Scientist: The target is a bacterial SDR family NAD(P)-dependent oxidoreductase: MTDQARTTIVTGGTGALGARVVHAFLGSGDRVIVPWIVDHEREAAAKAEPDALRSGQLLLLHADITQESGAASVVAAAGEPQVLINGVGGFAGGAPLHKTDLETWERMWTMNVRSAVAMSRAALPSMLARKRGVIVNVASRAAIDRPAGLAAYSASKAAVIVLTETLQREVANDGIRVNAIVPTTIDTPANRAAMPKADFSQWTAPDRIALVLLWLASDAATAVRGGLIPV

The starting design is an 88-residue minibinder: RELTPEEREAVRAFLEALREYRREHPGERFISFARFIALLAKYLKAHGVEVSFEDVFEALGLEFGAFYATGSVDMAHQHKVLEDALER

Predicted starting complex, target first:
């Protein structure tokens, strides 16, 4: 019996980190599903992985994963997803609490929490039935450091940590592992441009973070459950 | 410290460009961090501003959380933050 190609959903797969995650999972032989909302996201992903898109190894699907129907459509396209990377995220910062609109709080919750909850809810039934699955969430050092000016963002990422740990306890006996990565500064051209005086040697390349995610999804990482993994 | 007149004008020009971008892309509340930084850098360079984005944000009294951002930025929020800071 030959094992079938693993099916992996990567949300946020068109961003600076997410594109490298998609690349890594394609390189390992996975079938990869990436939801998108705006046209330039789809165009960028198609340009980055033209062969995988042409062959059908990569599927780009228009879906709003902050909504239950959108998350359901992504899982339906995946069939029985074995890996879910909840990589969608949004940032807002720079204002004190009393100058941060309540709408910003709603947007941080929707982008960082609701998207992960909706996708996890949609993916879990088949993982539970198969007694096998991997979910990785993306937290943030902001949830730990709690800097001034980032309350809505930091609170949303703290909720991602709670989700990760709580869900792992729920599925502990079901062969499903749930972890979060906790990124520090990622070495991207945008971060270098924003902080040109920083010591870039202290930053982690997106490709190396993608390898951590690939490892977390592997059988080699079966001892890692409910973890908050700094990267 | 206070921004120079050149720095203030660069940030105003950036805010106008961001407003135009949002008008041209009405379904997009979030912009990738890379695109946000690239847009701001364009206007800082056009006005001869050589300080870092972090230095400009500090001068305006704003928390620059670039190292926490891993994906996209809420354009409506960041526009308001910068606009309010310039009006002080």
């Amino acid at each position: 019996m030959t094992d079938q190609a693993r099916t992996t959903i990567v949300t946020g797969g068109t961003g600076a980190l997410g594109a490298r995650v998609v690349h890594a999972f394609l390189g390992s032989g996975d079938r990869v599903i990436v939801p998108w909302i705006v046209d330039h996201e789809r165009e960028a992903a198609a340009k980055a992985e033209p062969d995988a898109l042409r062959s059908g190894q990569l599927l780009l699907l228009h879906a709003d994963i902050t909504q239950e129907s959108g998350a359901a459509s992504v899982v339906a396209a995946a069939g029985e997803p074995q890996v879910l990377i909840n990589g969608v995220g949004g940032f807002a910062g720079g204002a004190p609490l009393h100058k941060t609109d309540l709408e910003t709080w709603e947007r941080m919750w929707t982008m960082n929490v609701r998207s992960a909850v909706a996708m996890s809810r949609a993916a879990l039934p088949s993982m539970l039935a198969r007694k096998r699955g991997v979910i990785v969430n993306v937290a943030s050092r902001a949830a730990i450091d709690r800097p001034a000016g980032l309350a809505a963002y930091s609170a949303s990422k703290a909720a991602v940590i709670v989700l990760t740990e709580t869900l792992q306890r729920e599925v502990a006996n079901d062969g499903i592992r749930v972890n979060a990565i906790v990124p520090t500064t990622i070495d991207t051209p945008a971060n270098r441009a924003a902080m040109p005086k920083a010591d870039f040697s202290q930053w982690t390349a997106p490709d190396r973070i993608a390898l951590v995610l690939l490892w977390l999804a592997s059988d080699a990482a079966t001892a890692v459950r409910g973890g908050l993994i700094p990267v | 410290r206070e921004l120079t007149p050149e720095e203030r004008e660069a940030v105003r020009a950036f805010l106008e460009a961001l407003r135009e971008y949002r008008r041209e892309h009405p379904g997009e509340r979030f912009i990738s961090f890379a695109r946000f930084i690239a847009l701001l850098a364009k206007y800082l360079k056009a006005h001869g501003v050589e300080v870092s984005f972090e230095d400009v944000f500090e001068a305006l009294g704003l928390e620059f959380g670039a190292f926490y951002a891993t994906g996209s930025v809420d354009m409506a929020h960041q526009h308001k933050v910068l606009e309010d800071a310039l009006e002080r």

Where do they meet?

Colleague: The binder's second strand pairs with the target loop around Phe91, and the binder loop just before it reaches target Asp145 and Pro183. Binder helices 2 and 3 lie against the target's Ala190 to Lys197 stretch, and helix 4 sits by target Gly93 and Thr104. Every structure and binding effect here is a computational prediction, not a measurement.

Scientist: What does E87R do in the first round?

Colleague: Computed binding holds about level, so the starting design remains the incumbent. Neither glutamate nor arginine keeps contact with the target from this helix 4 position, which probably explains why the charge reversal matters little.

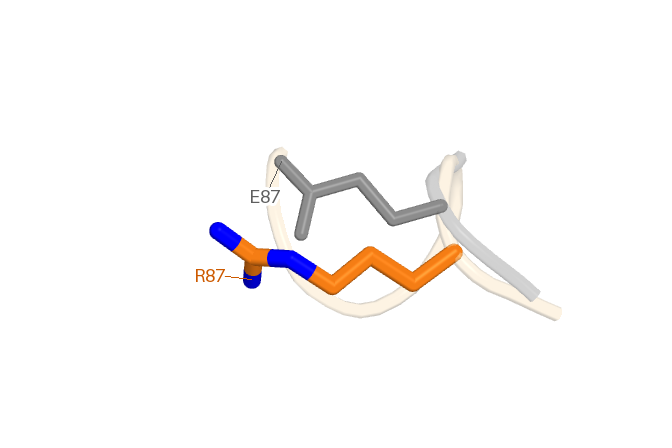
E87R has no target residue near enough to draw; close-ups show the old side chain gray, the new one orange and target residues blue. Each close-up shows one of several predicted models, with close polar atoms joined by dashes; a bond that most other predictions lack is treated as absent in the text.

Scientist: And F30L, in the first strand?

Colleague: Predicted binding is essentially unchanged, and the edit is not kept. Leucine still touches target Gly90 and Met111 but gives up the ring's contacts with Arg107 and Met108. A smaller hydrophobic group seems sufficient.

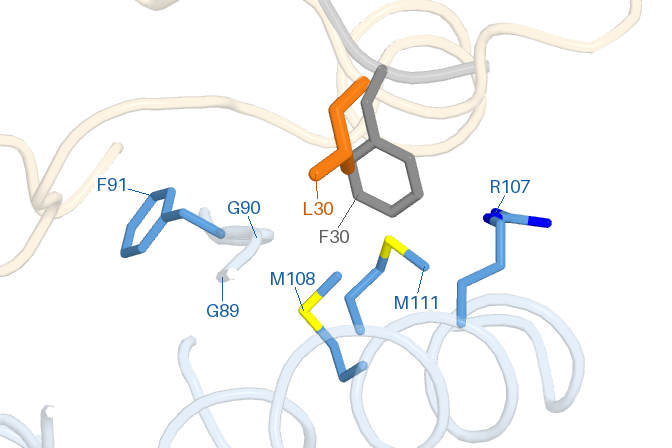
F30L beside target Gly90, Arg107, Met108 and Met111.

Scientist: What about A34F, in helix 2?

Colleague: It is predicted to impair binding. Alanine only grazes target Ala190, whereas phenylalanine presses against both Ala190 and Ala16. The added contacts don't explain the decline, though the ring may be too bulky here.

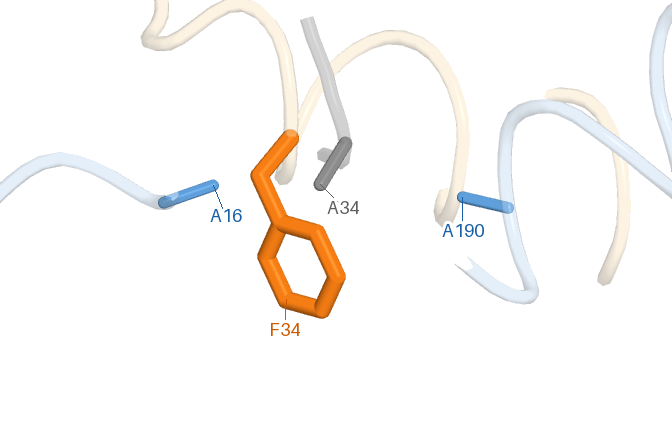
A34F with target Ala16 and Ala190.

Scientist: How does D74V+H77K fare?

Colleague: Computed binding goes down sharply. In the incumbent, Asp74 in strand 2 pairs its backbone with target Phe91, while His77 in helix 4 hydrogen-bonds to target Thr104 and the Gly93 backbone. The variant cannot be placed reliably, so its contacts are unknown, and neither edit can be blamed alone.

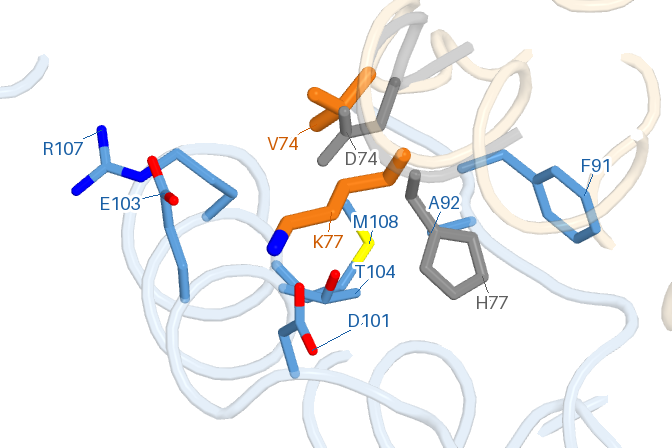
D74V+H77K laid onto the earlier design's pose, near target Phe91, Thr104 and Arg107.

Scientist: And H77F by itself?

Colleague: It leaves computed binding about the same, so histidine stays. Phenylalanine loses both hydrogen bonds but still rests against target Ala92, Gly93, Thr100 and Thr104, and adds Ala95. Ring packing may make up for the missing bonds.

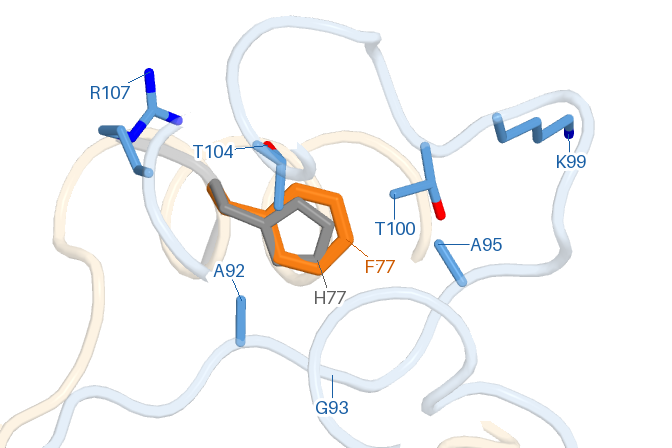
H77F among target Ala92, Gly93, Ala95, Thr100 and Thr104.

Scientist: Back in helix 2, what does F33D+A34G do?

Colleague: Computed binding goes down. Binder Phe33 lies on target Ala190 and Ala194, while aspartate finds no lasting partner. Glycine at 34, like alanine, just brushes target Ala190. Lost hydrophobic packing or a floppier helix could be the cause.

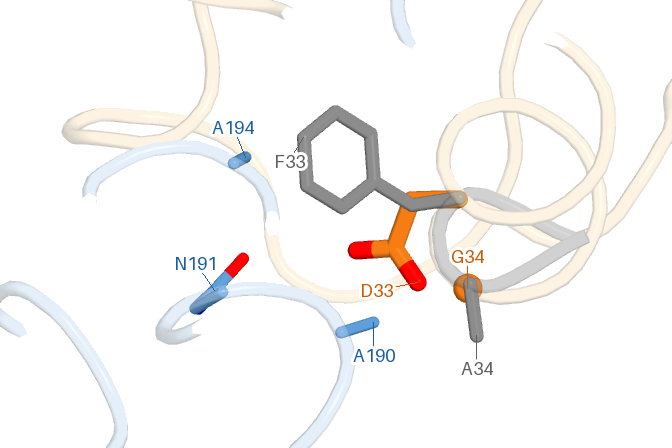
F33D+A34G with target Ala190, Asn191 and Ala194.

Scientist: What happens with E63I+H77Q?

Colleague: The pair is predicted to impair binding. Binder loop residue 63 trades target Ala148 and Gly149 for Pro147. Binder Gln77 keeps the hydrogen bond to target Thr104 but loses Gly93 and Thr100. That would fit a preference for a ring at 77, although either edit could be responsible.

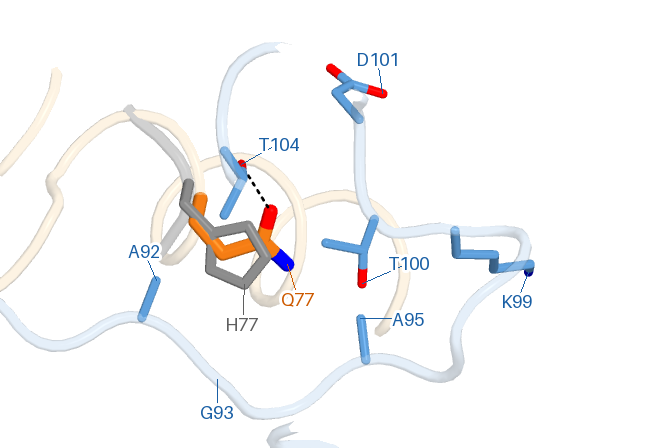
H77Q near target Ala92, Gly93, Thr100 and Thr104.

Scientist: And D74I alone?

Colleague: It is predicted to impair binding severely. Isoleucine keeps the backbone pairing with target Phe91 and adds packing against Ala92, Arg107 and Met108. However, binder Ser72 loses its hydrogen bond to target Gly89, and binder Phe33 leaves target Ala190. Together with the valine variant, this suggests that a branched hydrophobe is a poor substitute for a small acid near target Arg107.

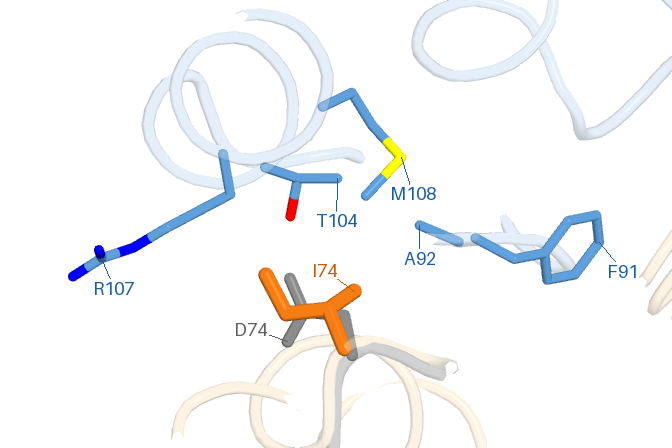
D74I with target Phe91, Ala92, Arg107 and Met108.

Scientist: What about A69V, in the loop before strand 2?

Colleague: Computed binding goes up, making this the new incumbent. Both side chains touch target Phe91, and the larger valine probably fits the ring more snugly. Elsewhere, binder Phe33 picks up target Asn191, and binder Asp74 reaches target Met108.

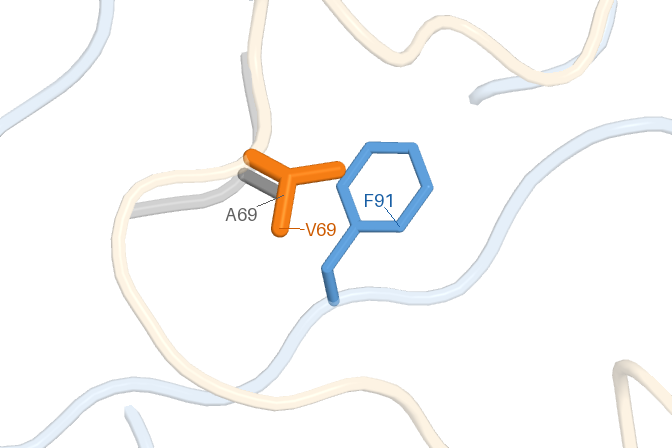
A69V beside target Phe91.

Scientist: With Val69 in place, how does S52D do?

Colleague: It is predicted to impair binding. This loop residue swaps contact with target Pro196 for a salt bridge to Lys197, while binder Glu54 loses its backbone hydrogen bond to target Ala194. The aspartate may pull the start of helix 3 out of position.

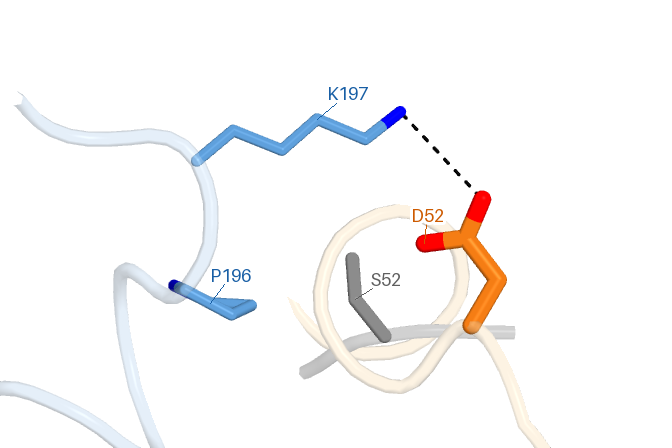
S52D with target Pro196 and Lys197.

Scientist: And E54Q+T70I?

Colleague: Together they are predicted to improve binding, and both join Val69 in the incumbent. Binder Gln54 keeps glutamate's backbone bond to target Ala194 and its contact with Met195. Binder loop residue 70 stays on target Pro183 but exchanges Ile186 for Val138. Isoleucine plausibly suits those nonpolar neighbors better than threonine, though this round cannot separate the edits.

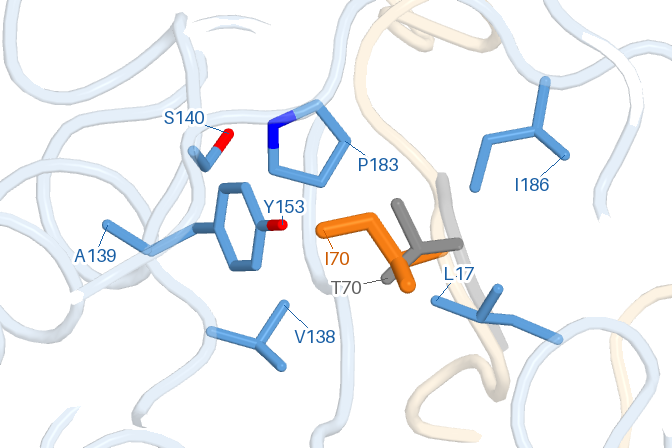
T70I among target Val138, Pro183 and Ile186.

Scientist: What does F33Y+S52D do?

Colleague: Computed binding goes down steeply. Binder Tyr33 gains a hydrogen bond to target Asn191 but leaves Ala194. Binder Asp52 touches target Met195 and Pro196, this time without a salt bridge. Binder Gln54 loses target Met195 and the backbone bond to Ala194. That bond disappears in both S52D variants, which hints that it matters, although tyrosine may contribute to the decline.

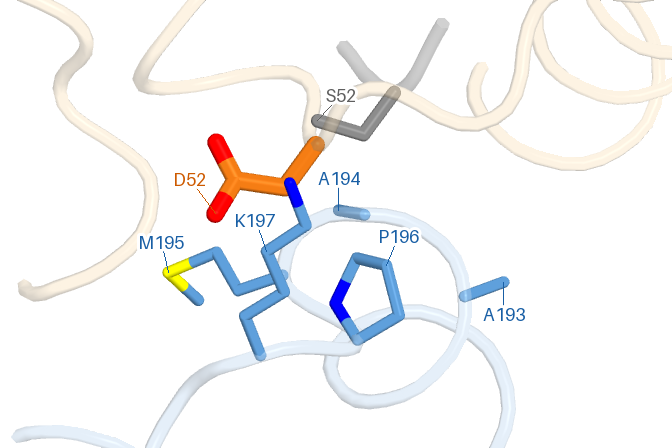
S52D near target Ala194, Met195, Pro196 and Lys197.

Scientist: How about Q78W, in helix 4?

Colleague: That edit is predicted to impair binding. Glutamine hydrogen-bonds to the backbone of target Gly93, which tryptophan merely skims. The big ring apparently offers little in return for the lost bond.

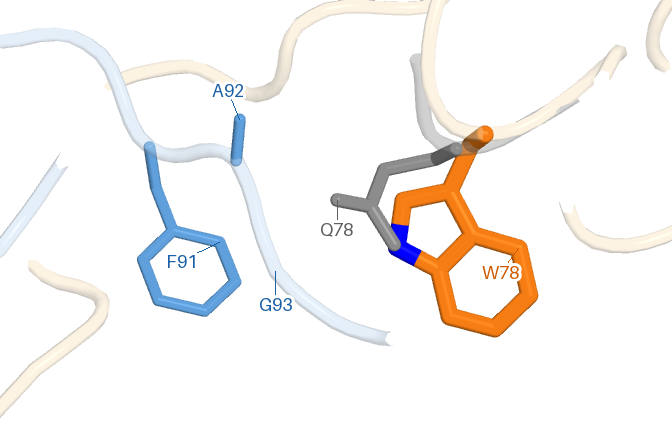
Q78W beside target Phe91, Ala92 and Gly93.

Scientist: And F33Y+F67R?

Colleague: Against the incumbent, computed binding goes down. Binder Tyr33 again bonds to target Asn191 and lets go of Ala194. Binder loop residue 67 gives up packing against target Thr185 and Met195 for a salt bridge with Asp145. The new polar contacts seem not to repay the lost packing, but each edit's share is unknown.

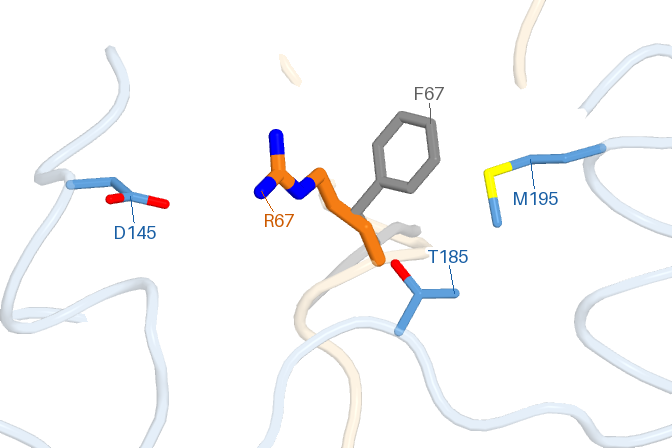
F67R with target Asp145, Thr185 and Met195.

Scientist: What about Q78L?

Colleague: It is predicted to impair binding greatly. Leucine cannot make glutamine's hydrogen bond to target Gly93 and stays clear of the target, and binder Phe67 also loses target Met195. As with tryptophan, the missing bond is a likely cause.

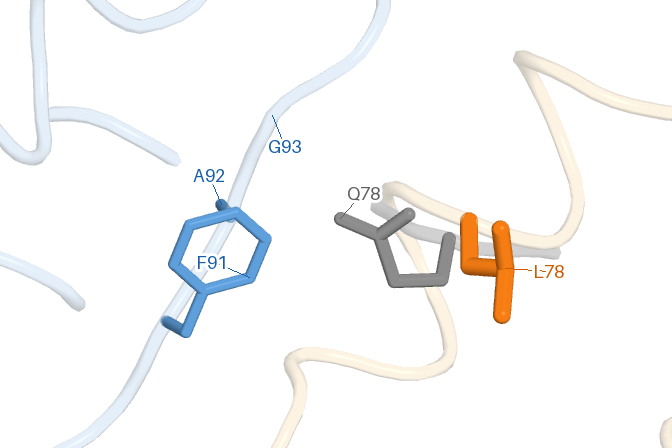
Q78L near target Phe91, Ala92 and Gly93.

Scientist: Which design comes out best?

Colleague: The incumbent with E54Q+A69V+T70I, which has a confidently modelled interface and far better predicted binding than the start: RELTPEEREAVRAFLEALREYRREHPGERFISFARFIALLAKYLKAHGVEVSFQDVFEALGLEFGAFYVIGSVDMAHQHKVLEDALER

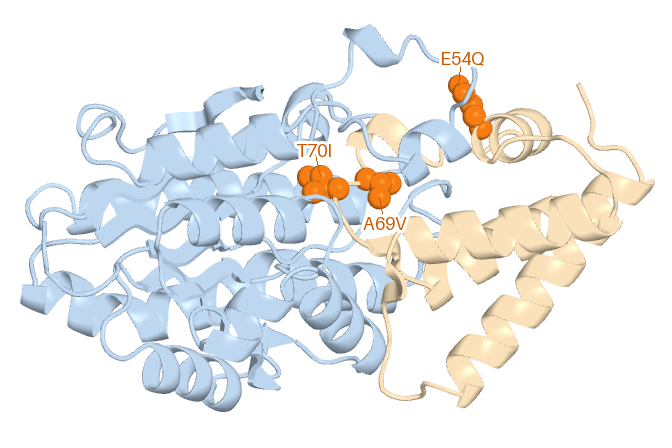
The final complex, with the target pale blue, the binder pale orange and the side chains of E54Q+A69V+T70I as orange spheres.

Scientist: So what does this target want from a binder?

Colleague: The predictions favor backbone pairing with target Phe91 through binder Ser72 and Asp74, whose acid meets target Arg107 in the final model. They also favor a hydrophobic binder loop before that strand, with Phe67 on target Met195, Val69 on target Phe91 and Ile70 on target Val138 and Pro183. Binder Tyr68, never edited, hydrogen-bonds to target Asp145.

Elsewhere on the binder, they favor a hydrophobe at 30, phenylalanine at 33, alanine at 34, a ring at 77, hydrogen-bonding glutamine at 78, and an intact backbone bond from 54 to target Ala194. They disfavor branched hydrophobes at 74, large hydrophobes at 78 and aspartate at 52, and they give no support for trading established packing for a new salt bridge.